Target, a TriTu family immunity protein from Capnocytophaga: MNTLSMIDVEPFIKEVLEKKIPEENIRSFGEHNQGIVVDFETETHLKRFTVWRDYLRCDYEALCIATDELSVYESEEFDNVEQLIGIFDRFYHNVSPSS

Starting antibody Fv: VH: EVKLEESGGGLVQPGGSMKLSCAASGFGFKIYQYDWVRQSPEKGLEWVAEIQRPIANYAIHYAESVKGRFTVSRDDSKSSVYLQMNSLRAEDTGIYYCSGDFFEYWGQGTLVTVSA VL: QVVLTQSPGIMSASPGEKVTITCSASSSVNIMYWFQQKPGTSPKLWIYSTSTLASGVPARFRGSGSGTSYSLTISRMEAEDAATYYCQQNTNNIWTFGGGTKLEIK

Predicted starting complex, target first:
């Protein structure tokens, strides 16, 4: 019985998330001791998505550029990569500006 | 982009206390974690303490050399980070830097001299 | 806690030479960071995630390594590269720095 190991799937997760964000909107995207941290901007928010290495958990945060207020910060657990990607997709769509 | 400026350094006798401040200007203070790093000719760069961002419940970690004597804190409403230093020793002498976001941002440093 | 040992402590290189600075860890680490510092200035994040160049860092720099052995390489030394370089790692929420390598231009 195998459990999800973040070290084995981190390169894949990084590749998938990187492709979902327009390159010009990425401020930083890196592996750190805590896990994967990606910062990206929308027209209205600075966003951070964190995938923890030692837990099956992600954190997502949004900071409103106009007010400098932290308008979203939530944590979710996941059981597999598909669920993680789904969490990112909801976060990305919920705070993306409309034209 | 966050810009950091430290203050509060100076001369203090062994056993004394001192509080350093790190004031941030610009956008984004609340989303980052912050660290204190000191530098001396004898030891080079030495990490001192870290305070995490709100999502990480402001978790705090210290270097063993300062644990029990130093306290790091932050006030997000003032965009500031603090380092309270007690029971100071000669080996605490150095330039103290405030750094943020996995060491992407650095202040100019403030000098602390602990001398009899 | 993990001790980082940098080698060499001081070195010189002529313009155009390849430079390699090493960082040896007392136990296995997952990720290495590198900082550049010039006299009278604050350290600058230079390389993170072991091999990712920080913003504005010239492409001649490269970071590599795994486990207990990491390096910073400059493919062709330039005068502006003269500085002190520090490696850094985090294990169990504790950051430690190497002792530094002073790189001088000949």
């Amino acid at each position: 019985m195998n459990t999800l190991s973040m070290i084995d799937v981190e390169p894949f997760i990084k590749e998938v998330l990187e492709k979902k964000i327009p390159e010009e909107n990425i401020r930083s995207f890196g592996e750190h001791n805590q896990g994967i941290v990606v910062d990206f901007e929308t027209e209205t928010h600075l966003k951070r998505f964190t995938v923890w290495r030692d837990y099956l958990r992600c954190d997502y945060e949004a900071l409103c550029i106009a007010t400098d207020e932290l308008s979203v910060y939530e944590s979710e657990e996941f059981d597999n990569v598909e669920q993680l990607i789904g969490i990112f997709d909801r976060f990305y769509h919920n705070v993306s500006p409309s034209s | 982009e966050v810009k950091l400026e430290e203050s509060g350094g100076g001369l203090v006798q062994p056993g004394g206390s001192m509080k350093l401040s790190c004031a941030a200007s610009g956008f984004g203070f609340k989303i980052y974690q912050y660290d204190w790093v000191r530098q001396s000719p004898e030891k080079g760069l030495e990490w001192v303490a870290e305070i995490q961002r709100p999502i990480a419940n402001y978790a705090i970690h210290y270097a063993e050399s300062v644990k029990g004597r130093f306290t790091v804190s932050r006030d997000d409403s003032k965009s500031s980070v603090y380092l309270q230093m007690n029971s100071l020793r000669a080996e605490d002498t150095g330039i103290y830097y405030c750094s943020g976001d996995f060491f992407e941002y650095w202040g100019q440093g403030t000098l602390v001299t602990v001398s009899a | 806690q993990v001790v980082l040992t940098q080698s060499p402590g001081i070195m010189s290189a002529s313009p155009g030479e390849k430079v390699t600075i090493t960082c040896s860890a007392s136990s296995s680490v997952n990720i290495m960071y590198w900082f550049q510092q010039k006299p009278g200035t604050s350290p600058k994040l230079w390389i993170y995630s072991t091999s990712t160049l920080a913003s504005g860092v010239p492409a001649r720099f490269r970071g590599s390594g795994s486990g207990t052995s990491y390096s910073l390489t400059i493919s062709r030394m330039e005068a502006e590269d003269a500085a002190t370089y520090y490696c850094q790692q985090n294990t169990n929420n504790i950051w430690t720095f190497g002792g530094g390598t002073k790189l001088e231009i000949k």

Numbering runs sequentially along each chain, and antibody residues are marked heavy or light. The site lies mostly on the target's strands. In its charged region, target Arg48 pairs with heavy Asp101 and target Glu61 with heavy Arg53. CDR-H1 covers target Leu46, Leu63 and the loop around Asp68, while the light chain gathers around target Glu31, His32 and Asn33. All structures and outcomes here are predictions, untested by experiment. Each round starts from the best design so far, the baseline.

Round 1 is heavy Phe29Tyr + heavy Ile31Val + heavy Arg53Lys + light Tyr33Ile. Heavy Phe29 grazes target Asp68, and heavy Ile31 rests against target Arg48 and Glu61. Heavy Arg53 adds a hydrogen bond with target Thr50 to its salt bridge, and light Tyr33 hydrogen-bonds to target His32. Predicted affinity decreases sharply, and the antibody cannot be placed reliably. Disrupted polar contacts are a plausible cause, but no single substitution can be blamed.

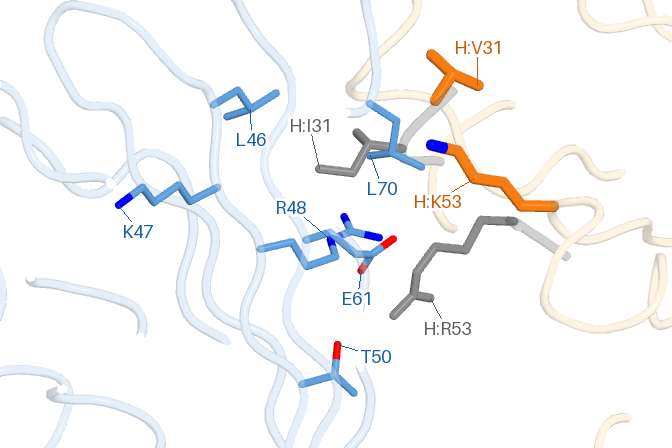
Heavy Arg53Lys and Ile31Val laid onto the baseline pose near target Arg48, Thr50 and Glu61, with old side chains gray, new ones orange and target residues blue. These views use one predicted model apiece and draw its polar contacts as dashes; the text goes by what most predictions agree on, which may be fewer bonds.

Round 2 combines heavy Arg53Lys + heavy Ile55His + heavy Phe102Trp + light Ser49Leu. Besides the arginine's bonds, this involves heavy Ile55 lying across target Asp59, Glu61, Tyr73 and Glu74, heavy Phe102 against target His32 and Val37, and a hydrogen bond from light Ser49 to the target Glu31 backbone. The variant scores far below the baseline, with no dependable binding mode. The lysine shared with round 1 is a suspect, since it cannot reproduce arginine's spread of hydrogen bonds.

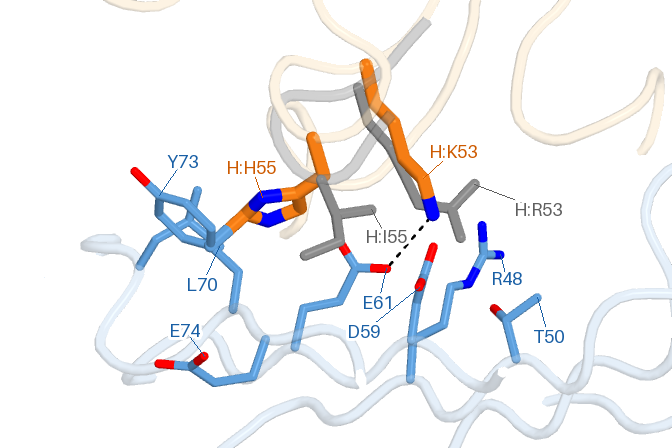
Heavy Ile55His and Arg53Lys beside target Thr50, Asp59, Glu61 and Tyr73.

Round 3 tries heavy Gln33Glu + heavy Phe102Tyr + light Ile31Asp + light Asn90Ile. In that order, the old residues brush target Arg48, cover target His32 and Val37, lean on target Glu31 and His32, and contact target Asn33. The modelled interface deteriorates badly, leaving no trustworthy pose. An aspartate next to target Glu31 could be repelled, though that effect is not isolated.

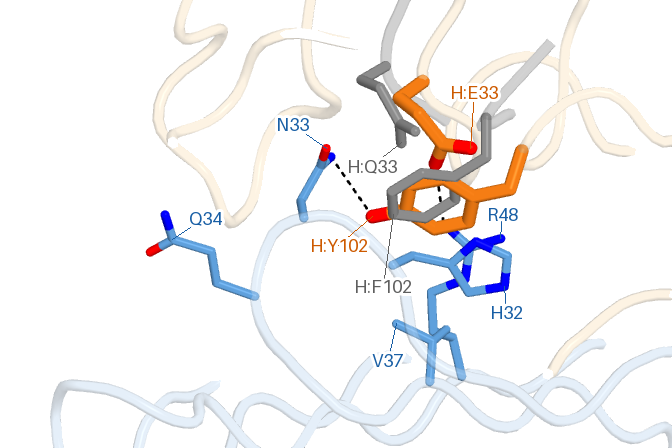
Heavy Phe102Tyr and Gln33Glu with target His32, Val37 and Arg48.

Round 4 is heavy Asp101Glu alone. The aspartate forms a salt bridge with target Arg48 while sitting close to target Asp39. Glutamate comes out far behind in the prediction, and no convincing complex emerges. Since the charge is unchanged, geometry is the likely problem: an extra methylene may carry the carboxylate past the arginine or toward the neighbouring acid.

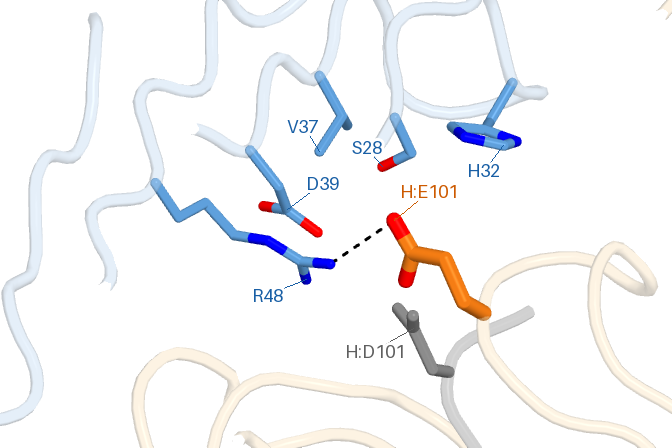
Heavy Asp101Glu near target Asp39 and Arg48.

Round 5 makes heavy Ile55Val, where isoleucine lies across target Asp59, Glu61, Tyr73 and Glu74. Predicted affinity increases, and this becomes the baseline. Valine keeps the same partners, and the adjacent heavy Pro54 now meets target Tyr73. Trimming a carbon while retaining the beta branch probably lets the loop settle more closely on the strands.

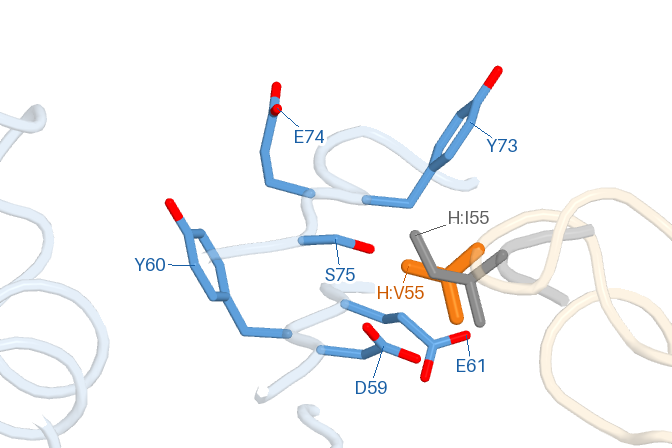
Heavy Ile55Val against target Asp59, Glu61, Tyr73 and Glu74.

Round 6 tests heavy Phe102Tyr, adding a hydroxyl to the ring that covers target His32 and Val37. The prediction hardly moves, so phenylalanine stays. Tyrosine preserves that packing without gaining a hydrogen bond, while light Trp95 loses its contact with target Asn33. The ring seems to do the work, and this substitution alone does not account for round 3.

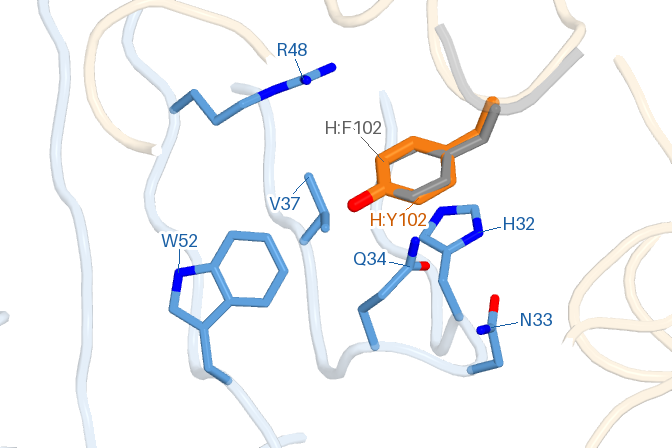
Heavy Phe102Tyr beside target His32, Asn33 and Val37.

In round 7, light Asn90Phe replaces a residue resting on target Asn33. It scores level with the baseline and is not kept. Phenylalanine touches the same target residue, which suggests that this contact does not need an amide side chain on the antibody.

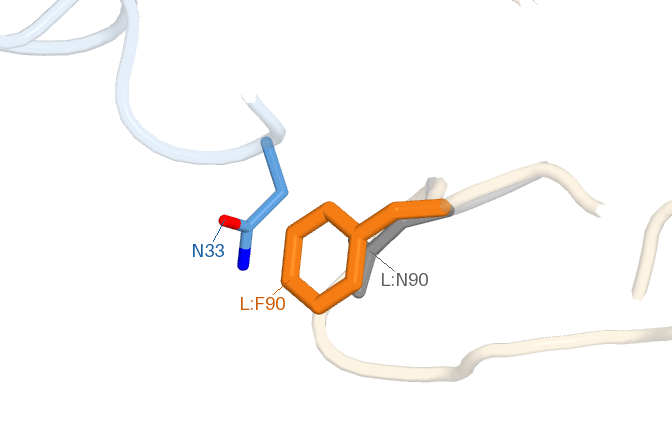
Light Asn90Phe next to target Asn33.

Round 8 is light Ile31Phe, at a position leaning on target Glu31 and His32. Predicted affinity is essentially unchanged, and the baseline stands. The ring contacts target His32 and Asn33 instead, and heavy Gln52 gains a hydrogen bond to target Gln34. This looks like an even trade of contacts.

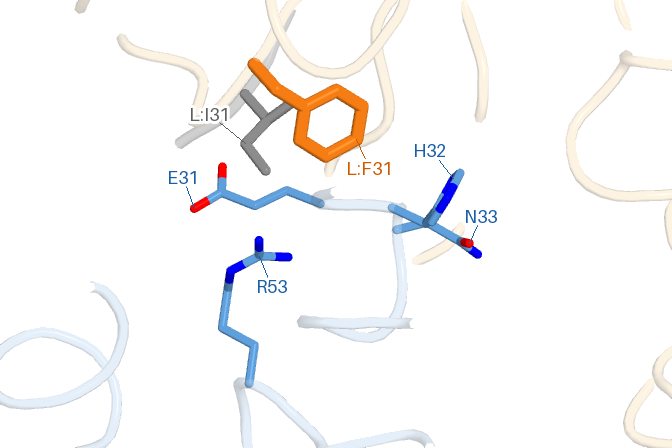
Light Ile31Phe with target Glu31, His32 and Asn33.

Round 9 brings heavy Gly28Arg + light Ile31Val + light Tyr48Trp + light Ser49Thr. Heavy Gly28 skims target Leu63 and Asp68. Light Ile31 and Ser49 both engage target Glu31, and the framework residue light Tyr48 lightly touches target Phe29 through His32. Predicted affinity decreases steeply, with no reliable pose to inspect. Crowding by arginine or tryptophan is possible, but their effects cannot be separated here.

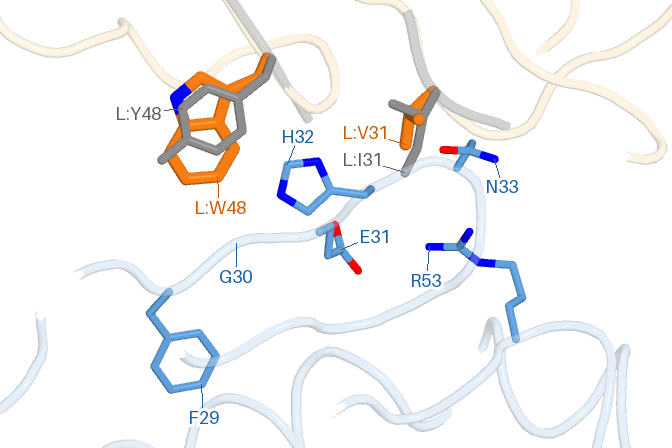
Light Tyr48Trp and Ile31Val laid onto the baseline pose along target Phe29 through Asn33.

Round 10 changes only that glycine by target Leu63 and Asp68, with heavy Gly28Lys. The design falls far behind in the prediction and has no well-defined binding mode. A nearby acid is evidently not enough to make a positive charge useful. The loop may need glycine's small size or backbone freedom, which would also fit round 9.

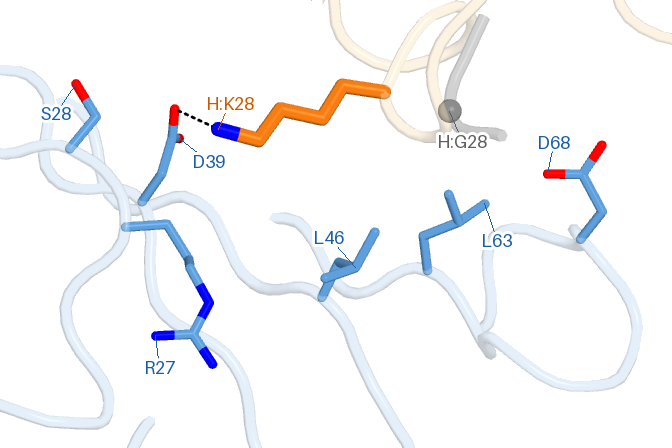
Heavy Gly28Lys among target Leu46, Leu63 and Asp68.

Round 11 is light Tyr33Glu. The tyrosine lies against target His32 and hydrogen-bonds to it and to the target Asn33 backbone. The modelled interface is about as good as before, and tyrosine is retained. Glutamate scarcely reaches either partner, but contacts elsewhere may compensate: light Ile31 meets target Asn33, light Ser49 gains a hydrogen bond to target Glu31, and heavy Lys30 bonds to the target Asp68 backbone.

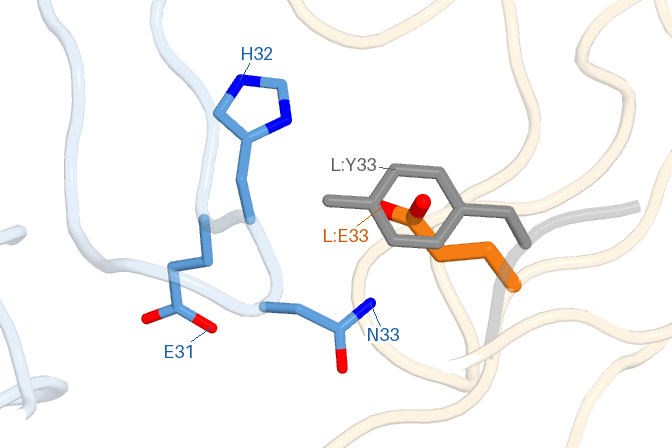
Light Tyr33Glu near target Glu31, His32 and Asn33.

Round 12 tries heavy Arg53Asn, replacing the side chain that bonds to target Thr50 and Glu61 despite the nearby positive charge of target Arg48. It scores far below the baseline and cannot be positioned with confidence. Asparagine is neutral and probably too short for those partners, so any relief from repulsion seems to be outweighed.

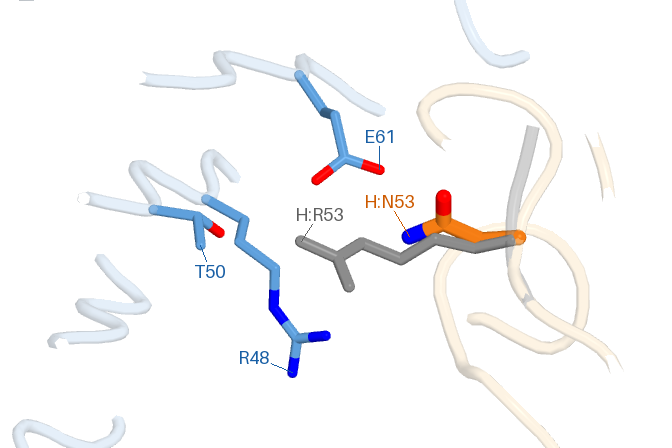
Heavy Arg53Asn laid onto the baseline pose by target Arg48, Thr50 and Glu61.

Round 13 combines heavy Gln33Ile + heavy Val55Ile + light Asn90Tyr + light Thr91Ser. Heavy Gln33 brushes target Arg48, heavy Val55 occupies the patch around target Tyr73, light Asn90 rests on target Asn33, and light Thr91 has no consistent partner. The modelled interface deteriorates greatly. Light Tyr90 reaches target Gln34 and some other contacts appear, but heavy Pro54 leaves target Tyr73, and light Ile31 leaves target Glu31 and His32. Reversing round 5 probably contributes, though the other substitutions may too.

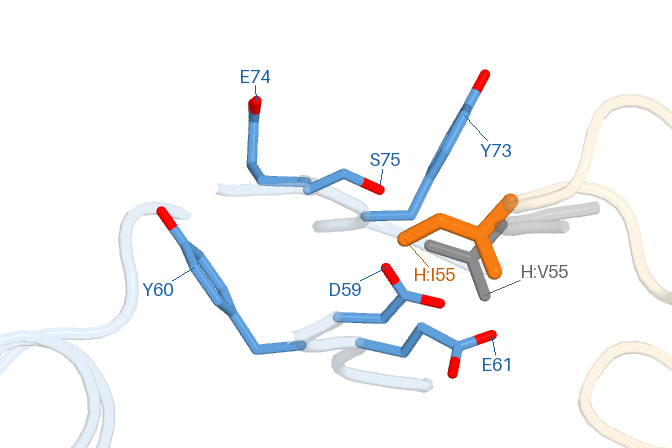
Heavy Val55Ile over target Asp59, Glu61, Tyr73 and Glu74.

Round 14 makes heavy Val55Leu, where valine contacts target Asp59, Glu61, Tyr73 and Glu74. A large decrease in predicted affinity follows. Leucine loses target Glu74, and CDR-H1 is affected as well: although heavy Lys30 gains contacts, heavy Phe27 stops packing against target Asp68, as does heavy Ile31 against target Arg48 and Glu61. With valine ahead of both isoleucine and leucine, this patch appears to suit a compact, beta-branched residue.

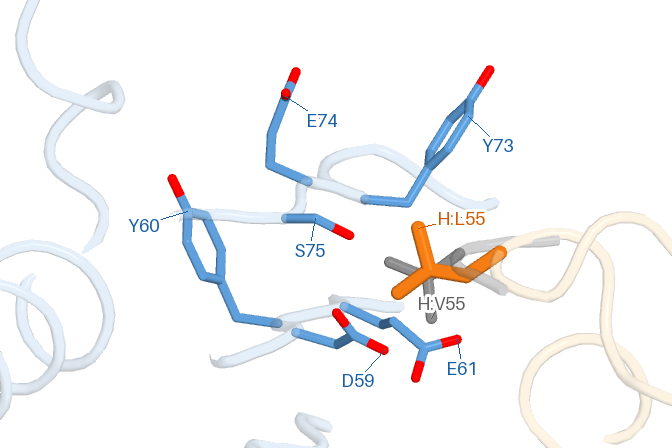
Heavy Val55Leu beside target Asp59, Glu61, Tyr73 and Glu74.

Round 15 is heavy Phe27Ile, replacing a ring spread over target Leu46, Leu63, Cys64, Ile65 and Asp68. The two designs come out roughly even in the prediction, so the baseline is unchanged. Isoleucine retains only target Asp68, while heavy Lys30 picks up target Leu70 and heavy Gln33 hydrogen-bonds to target Arg48. Those gains may offset the loss, so a residue with many contacts need not be indispensable.

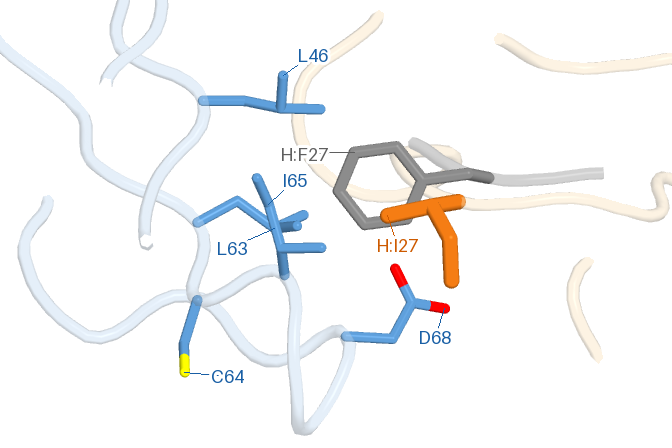
Heavy Phe27Ile with target Leu46, Leu63, Cys64, Ile65 and Asp68.

Round 16 tries heavy Gln33Leu + heavy Ala56Val + heavy Phe102Trp + light Asn90Phe. Heavy Gln33 grazes target Arg48, heavy Ala56 makes no lasting contact, heavy Phe102 covers target His32 and Val37, and light Asn90 touches target Asn33. The modelled interface improves, and all four substitutions are kept.

Heavy Val56 now reaches target Trp52, and heavy Trp102 keeps the ring contacts while adding a hydrogen bond to target Asn33. Light Phe90 stays on target Asn33, whereas heavy Leu33 has no regular target partner. Heavy Arg53 gains a salt bridge to target Asp59, and heavy Ile31 meets target Leu70. In exchange, heavy Ile31 and Tyr32 stop packing against target Arg48, and light Ile31 leaves target Glu31. The added hydrophobic contact and polar bonds plausibly explain the gain, but the credit belongs to the set. Only light Asn90Phe has been tested alone, with no clear effect.

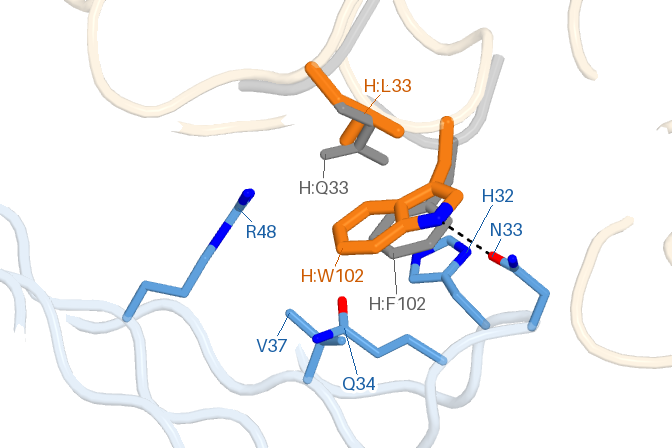
Heavy Phe102Trp and Gln33Leu near target His32, Asn33, Val37 and Arg48.

The best design overall is that of round 16, carrying heavy Gln33Leu + heavy Ile55Val + heavy Ala56Val + heavy Phe102Trp + light Asn90Phe. It comes out far ahead of the start in the prediction, with a confidently modelled interface.

Its sequence: VH: EVKLEESGGGLVQPGGSMKLSCAASGFGFKIYLYDWVRQSPEKGLEWVAEIQRPVVNYAIHYAESVKGRFTVSRDDSKSSVYLQMNSLRAEDTGIYYCSGDWFEYWGQGTLVTVSA VL: QVVLTQSPGIMSASPGEKVTITCSASSSVNIMYWFQQKPGTSPKLWIYSTSTLASGVPARFRGSGSGTSYSLTISRMEAEDAATYYCQQFTNNIWTFGGGTKLEIK

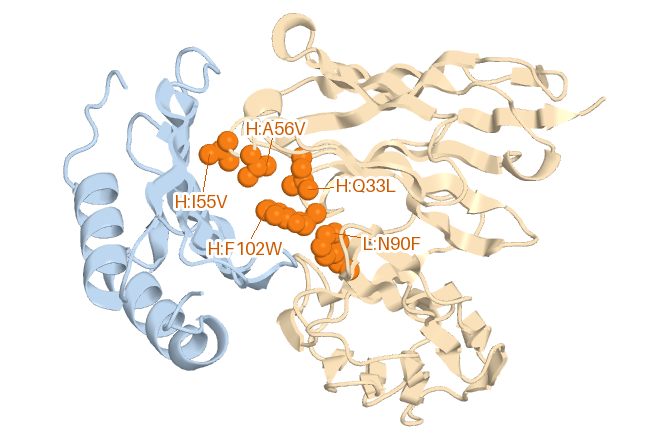
The whole final complex, with the target pale blue, the antibody pale orange and side chains that differ from the start as orange spheres.

For this target, the predictions favor a precisely fitted charged core: arginine at heavy 53 for target Thr50, Asp59 and Glu61, and aspartate at heavy 101 for target Arg48. Around it they favor glycine at heavy 28 and a compact valine at heavy 55, the only substitution that helps on its own. An aromatic ring at heavy 102 suits target His32 and Val37. Tryptophan there, and valine at heavy 56 against target Trp52, are supported only as part of a combination.

Heavy 27 and light 31, 33 and 90 each tolerate a quite different side chain, so they look like the places with room to vary. The changes to avoid, going by predicted affinity, are lengthening the acid at heavy 101, giving up the arginine at heavy 53, enlarging heavy 55, and putting a long basic side chain at heavy 28.